Editing a minibinder against the RNA chaperone Hfq

The starting design was a 91-residue minibinder against Hfq, an RNA chaperone from an Acidobacteriota bacterium. All structures and outcomes described here are a structural model's predictions, plausible but never measured.

Target sequence: MSDEQDLQNAYLNRLRREGQRVAVWLVSGKRLVGRVKGHDRFTVLLDLGGSEQLIFKHAMAAISPYREREAPSASV

Starting design: SSRLSREFEEFVRSLLEEIAENPNRAAEILFSRFRELAERMESREEAERLVMEAAKVVVERLNVSIRIIIGDKTYRIRSEDGKAVVEEVDQ

Structure prediction before any mutation:
């Protein structure tokens, strides 16, 4: 397991523990907003507020905290 | 049969039991059971195949729908006429 994977896991763990909404940018160009419910070596489980989606990490281009009252300029 | 084949059968059996009890949580249950196998997968491609094959069995038997995002595609796996159908959808 690489150091990069260790840092990614720590970040995902923090996002999961904090429970705040995140913006997930997919490599397809689409954006999802939800809460990280779990992650493993290959996947993230994202709760979209009534449904959950299983996302392979390779499909994710970026993930960051979501803030409705502030412009989400960093997720571009 | 191989050791991986028996592990797959156990994985699917657990999925069917749990999802039948909580159909609305199919994606979460799939995730939770796959997580137990994730460290033993040899590659991402193997993980993708295993998850997709399990999803097909589950939706066919329990008539549930599961969404899985792989690469640049979102897949909806559902049952049609008693058979699993995998379709690409826009998200």

The binder's first strand lay alongside a target strand, with binder I69 making backbone hydrogen bonds to target L54 and F56. The second helix set binder F31 against target G38, H39, D40, L45 and L54, and the following loop reached target R41 and F42. The third helix leaned on the target's F42, F56 and H58. Each step edited the working design, meaning the best design so far.

1. The binder was changed by Q91→E, with no net effect on predicted binding. This terminal residue gave up a backbone hydrogen bond to target K30 and only grazed it afterwards, so the new negative charge apparently gained little from the nearby lysine. The edit was not kept.

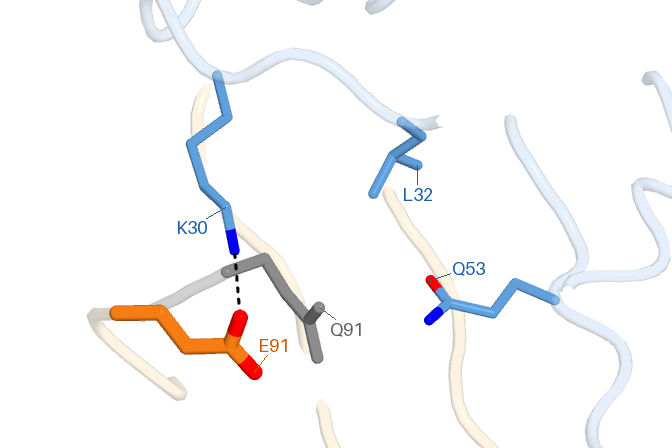
Q91→E near target K30, L32 and Q53, with the old side chain gray, the new one orange and target residues blue. Only one of the repeated predictions is pictured each time, with dashes for its possible hydrogen bonds; only those that persist from model to model count as bonds in the text.

2. E39→L: predicted binding deteriorated sharply versus the working design. The glutamate, on the second helix, had rested against target R41 and made a backbone hydrogen bond to it. Leucine hardly reached that arginine and may be a poor neighbour for its charge. A new salt bridge from binder E42 to target R41 did not compensate, and the edit was dropped.

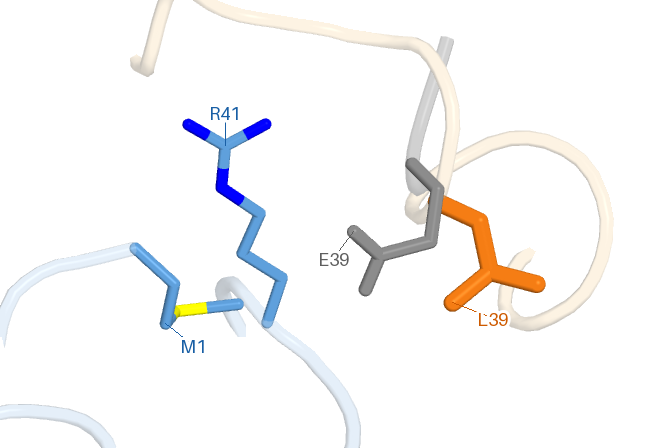
E39→L with target M1 and R41.

3. For F31→H, A38→G, E39→D and R67→N, the computed binding outlook was negative. Binder H31 kept the phenylalanine's neighbours and added hydrogen bonds to target T43 and the H39 backbone, while binder N67 paired backbones with target L54. However, binder G38 lost contact with target D40, and binder D39 no longer packed against target R41. Lost packing, or glycine loosening the helix, may have outweighed the new bonds. The set was discarded.

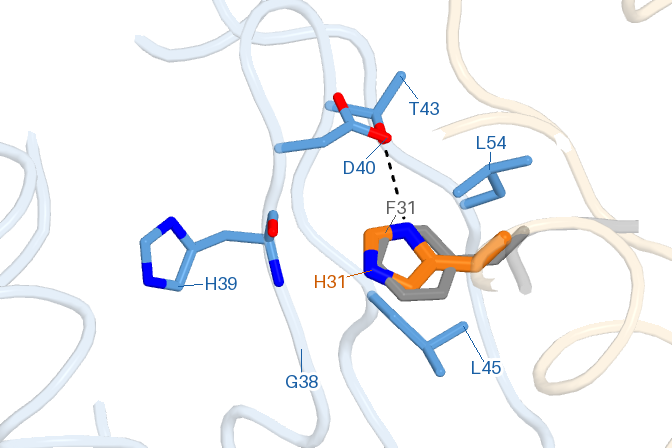
F31→H among target G38, H39, D40, T43, L45 and L54.

4. E28→Q, R35→Y, E48→Y and I69→M came together, and the predicted consequence for complex formation was a large loss. The original residues had touched, among others, target E52, D40, F56 and I55, respectively. The variant could not be placed reliably on the target, leaving the cause unclear, and it was set aside.

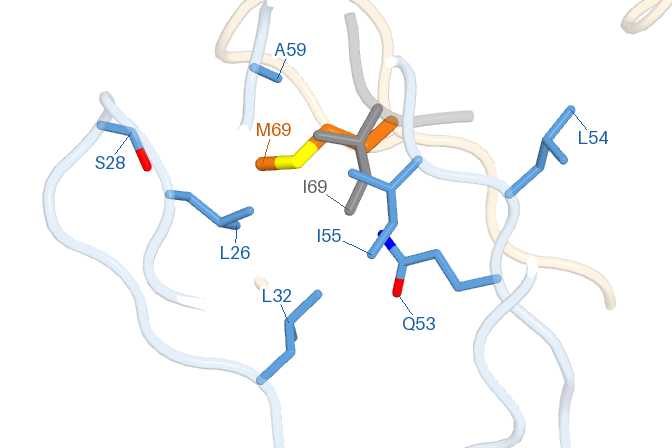
I69→M near target L26, L54 and I55.

5. The modelled interaction of the R35→F, M41→F, R44→D and I69→T variant lost much strength against the working design. The old contacts survived, and binder D44 and T69 added hydrogen bonds to target H58 and Q53, respectively. Polar threonine may suit the target's hydrophobic L26 and I55 poorly, but no edit was isolated, and none was kept.

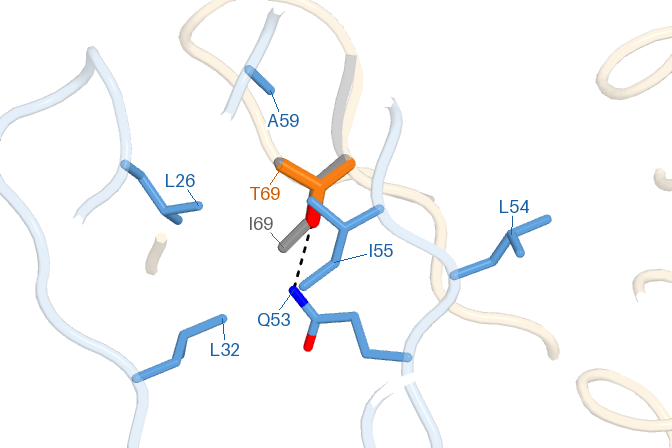
I69→T near target L26, Q53, L54 and I55.

6. The A27→L, M41→I, S43→D and I69→V variant was predicted to bind more strongly and became the working design. Binder A27 had touched only target E52, whereas leucine also reached L45, Q53 and L54. The other edited positions kept their contacts, with valine still offering a branched hydrocarbon to target L26 and I55. Covering the target's leucines plausibly helped, though the gain belongs to the whole set. Binder E39 lost its backbone hydrogen bond to target R41, suggesting that this bond alone did not explain step 2.

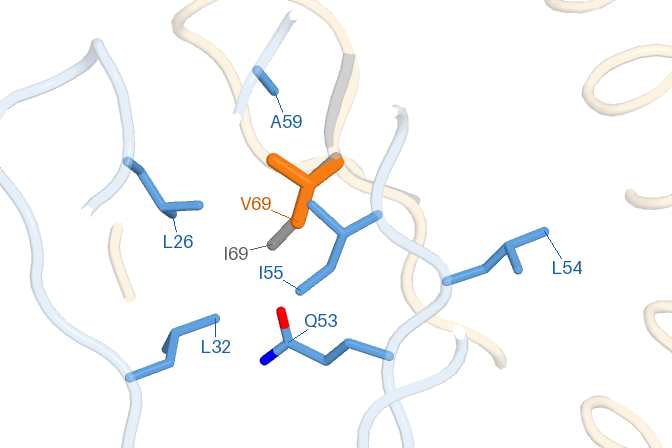
I69→V near target L26, L54 and I55.

7. The binder was changed by L30→D, I41→V, R44→D and V51→A, and what followed was a severe predicted impairment. No dependable binding position emerged. Binder I41 and R44 had lain against target F42, and binder V51 against target F56. Shorter side chains may have uncovered those rings, while aspartate at binder position 30 put a charge where leucine had brushed target L54. The edits were dropped.

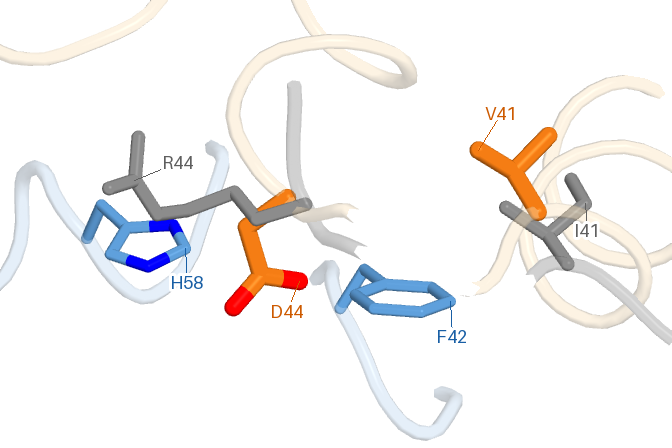
R44→D and I41→V with target F42 and H58.

8. I66→F: predicted binding improved over the working design, and the edit was carried forward. Neither residue at this first-strand position made lasting contact with the target, so contacts do not explain the gain. The larger ring may have helped indirectly by supporting the strand within the binder.

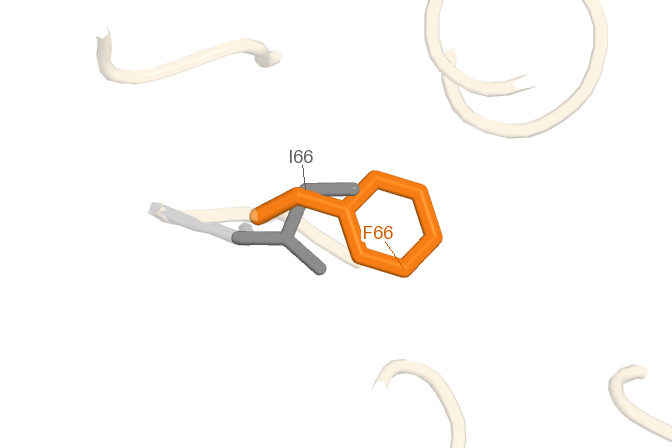
I66→F, with no target residue close enough to be drawn.

9. With F31→Y, E48→F, V69→S and I70→V, the computed binding outlook was strongly negative. Binder Y31 added a hydrogen bond to the backbone of target H39, and binder F48 and V70 still met target F56. Binder S69 kept the strand pairing and bonded to target Q53 but lost target L26. As in step 5, extra hydrogen bonds may not have repaid a loss of hydrophobic character at binder position 69. The set was not kept.

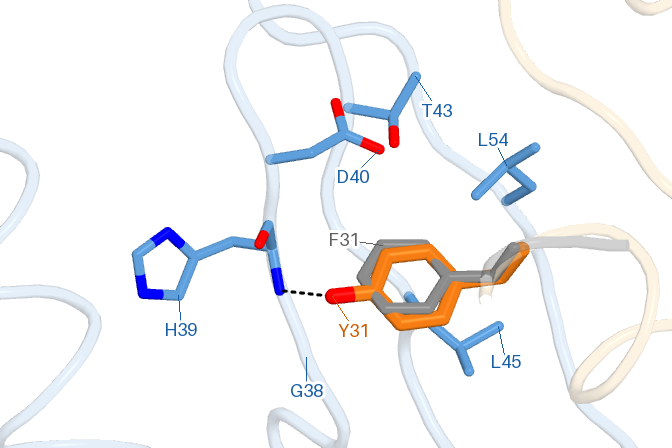
F31→Y among target G38, H39, D40, T43, L45 and L54.

10. E28→R made essentially no difference to predicted complex formation. On the second helix, the glutamate had formed a salt bridge with target K37 while sitting near the like-charged E52. Arginine reversed this, bridging to target D47 and E52 but approaching the positive K37. Attraction and repulsion seemingly balanced much the same either way, and the glutamate stayed.

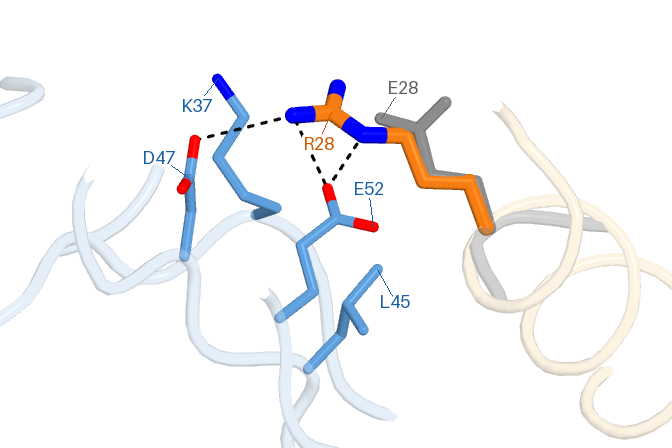
E28→R with target K37, L45, D47 and E52.

11. The interaction made by the E39→D, R44→K, V69→N and I70→L variant was computed to be far weaker than the working design's. Its placement was too uncertain to read new contacts. Binder V69 and I70 had covered target L26, I55 and F56, and replacing both strand-favoring residues, one with a polar amide, may have unsettled the pairing. The variant was discarded.

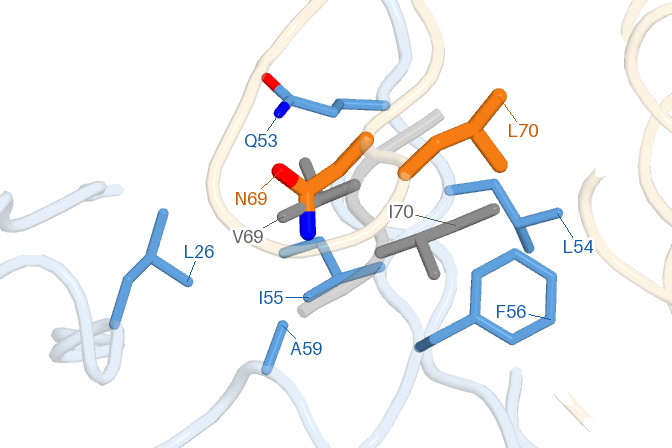
V69→N and I70→L near target L26, L54, I55 and F56.

12. The F31→M, A47→K, E48→L and I68→Y variant was expected to bind much less strongly and was dropped. Binder F31 had occupied the patch around target L45 and L54, binder A47 had met target F42, and the other two had touched target F56. So much reshaping could have spoiled the fit, but there was no trustworthy complex to show how.

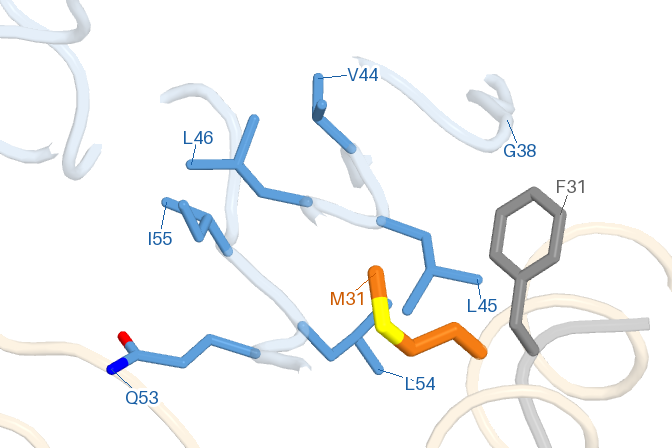
F31→M, with the variant overlaid on the earlier design's position, near target G38, L45 and L54.

13. The binder received F31→E, R35→A, E42→D and I70→L, and predicted binding suffered heavily. The model settled on no clear arrangement. A carboxylate in place of the ring beside target L45 and L54 is a reasonable suspect, since burying charge is costly. Yet binder R35 and I70 had also touched target D40 and F56, so the cause remained open. Nothing was kept.

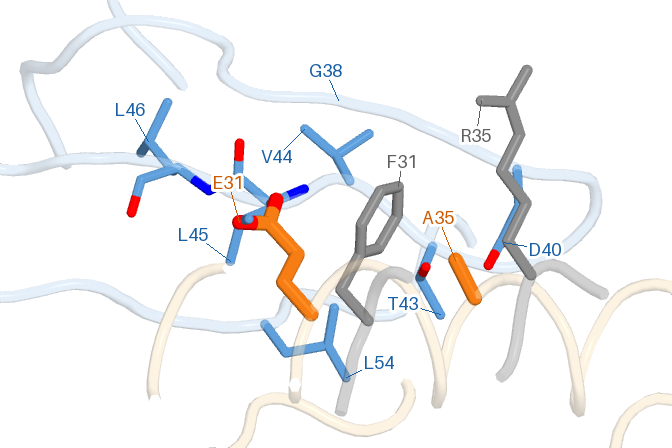
F31→E and R35→A, with the variant overlaid on the earlier design's position, near target G38, D40, L45 and L54.

14. S5→R: predicted binding held steady versus the working design. This first-helix position had no persistent target contact before or after. Elsewhere, binder F34 lost touch with target D40 at no evident cost. The serine stayed.

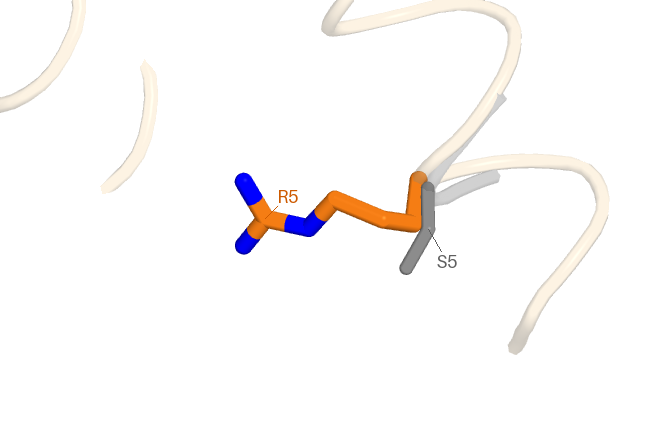
S5→R, with no target residue near enough to be shown.

15. For R35→Q, D43→E, R44→L and D72→S, the computed binding outlook was neutral. Binder Q35 added a hydrogen bond to the backbone of target H39, and binder L44 traded target F42 for F56 while keeping H58. The edited loop positions kept their contacts. Neither arginine's charge seemed essential, although opposing effects could have cancelled. The working design was unchanged.

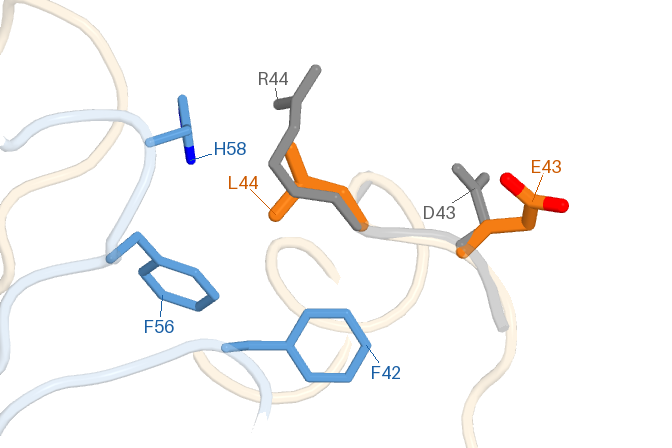
R44→L and D43→E with target F42, F56 and H58.

16. F31→H was made alone, and the predicted consequence for complex formation was a large loss. Unlike in step 3, the histidine variant had no reliable placement. The single edit suggests that the patch around target L45 and L54 prefers a nonpolar ring to a smaller, polar one. Phenylalanine was retained.

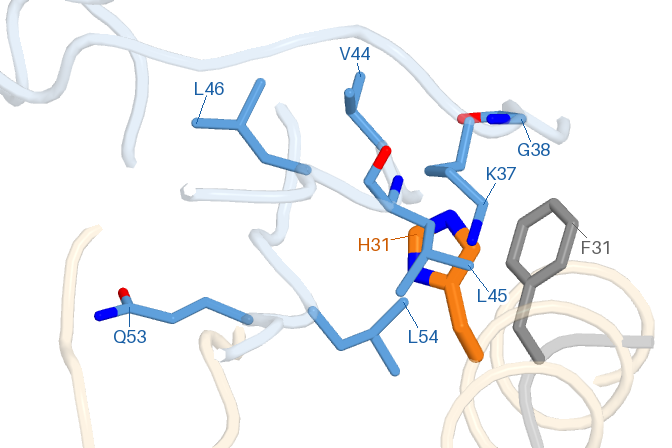
F31→H, with the variant overlaid on the earlier design's position, near target K37, G38, L45 and L54.

17. The modelled interaction of the F31→H, R33→A, A38→R and E39→D variant weakened greatly against the working design, and its position on the target was uncertain. Binder R33 and E39 had made little or no target contact, but binder A38 had fitted against target R41 and F42, where arginine might be crowded or repelled. Given step 16, the histidine alone could have sufficed. The set was dropped.

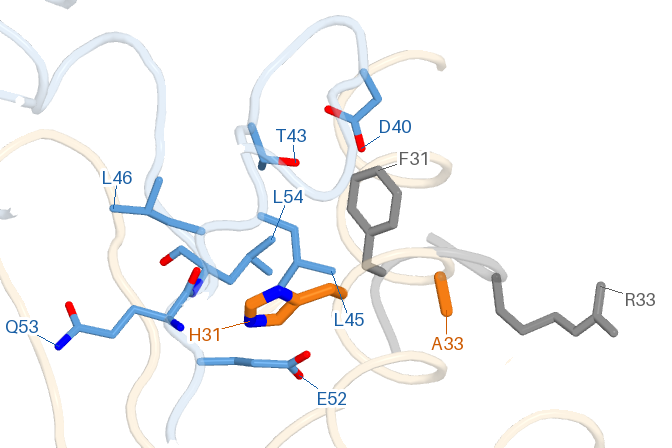
F31→H and R33→A, with the variant overlaid on the earlier design's position, near target D40, T43, L45 and L54.

18. The D72→V variant was predicted to bind about as strongly as the working design. In the loop after the first strand, aspartate had touched target S28, and valine reached V27 as well. That extra contact apparently counted for little, and the edit was not adopted.

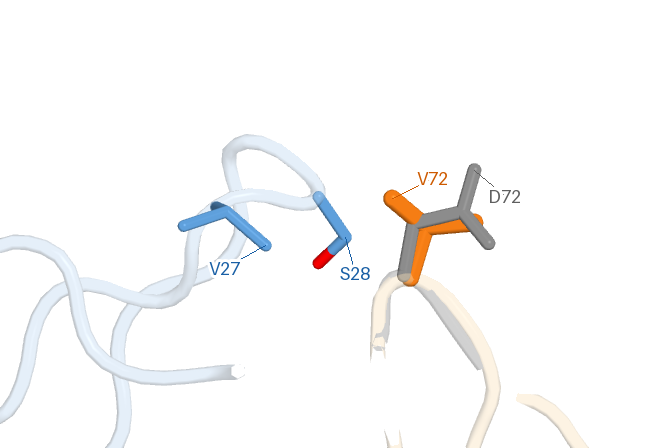
D72→V with target V27 and S28.

The best design overall came from step 8. It carried A27→L, M41→I, S43→D, I66→F and I69→V, had a confidently modelled interface, and was predicted to bind better than the start.

Final design: SSRLSREFEEFVRSLLEEIAENPNRALEILFSRFRELAERIEDREEAERLVMEAAKVVVERLNVSFRIVIGDKTYRIRSEDGKAVVEEVDQ

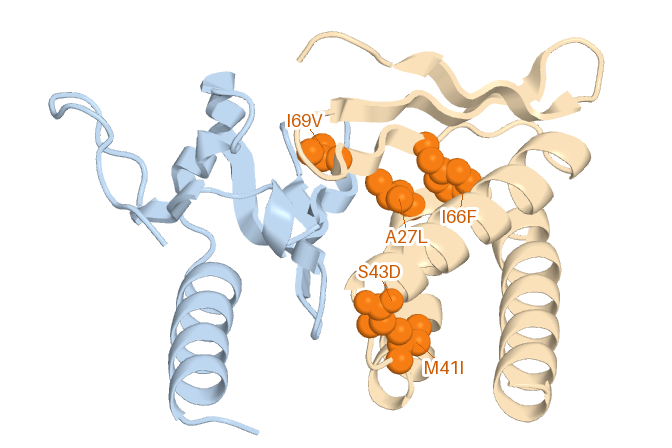
The final complex, with the target pale blue, the binder pale orange and side chains that differ from the start as orange spheres.

For this target, the predictions favor a binder strand paired with the backbone of target L54 and F56, surrounded by hydrophobic packing. They prefer valine or isoleucine at binder position 69, facing target L26 and I55, and phenylalanine at binder position 31, against target L45 and L54. Leucine at binder position 27 extends that patch, though it was never tested alone. The favored design also covers target F56 with binder V51, I68 and I70, and target F42 with binder F34, I41 and the small A38 and A47. Phenylalanine at binder position 66 appears to help indirectly.

The predictions disfavor histidine at binder position 31 and leucine at 39. On the weaker evidence of grouped edits, they also disfavor the other replacements tried at 31 and polar residues or methionine at 69. Charge changes at binder positions 5, 28, 72 and 91 mattered little, and extra hydrogen bonds were no reliable substitute for nonpolar fit.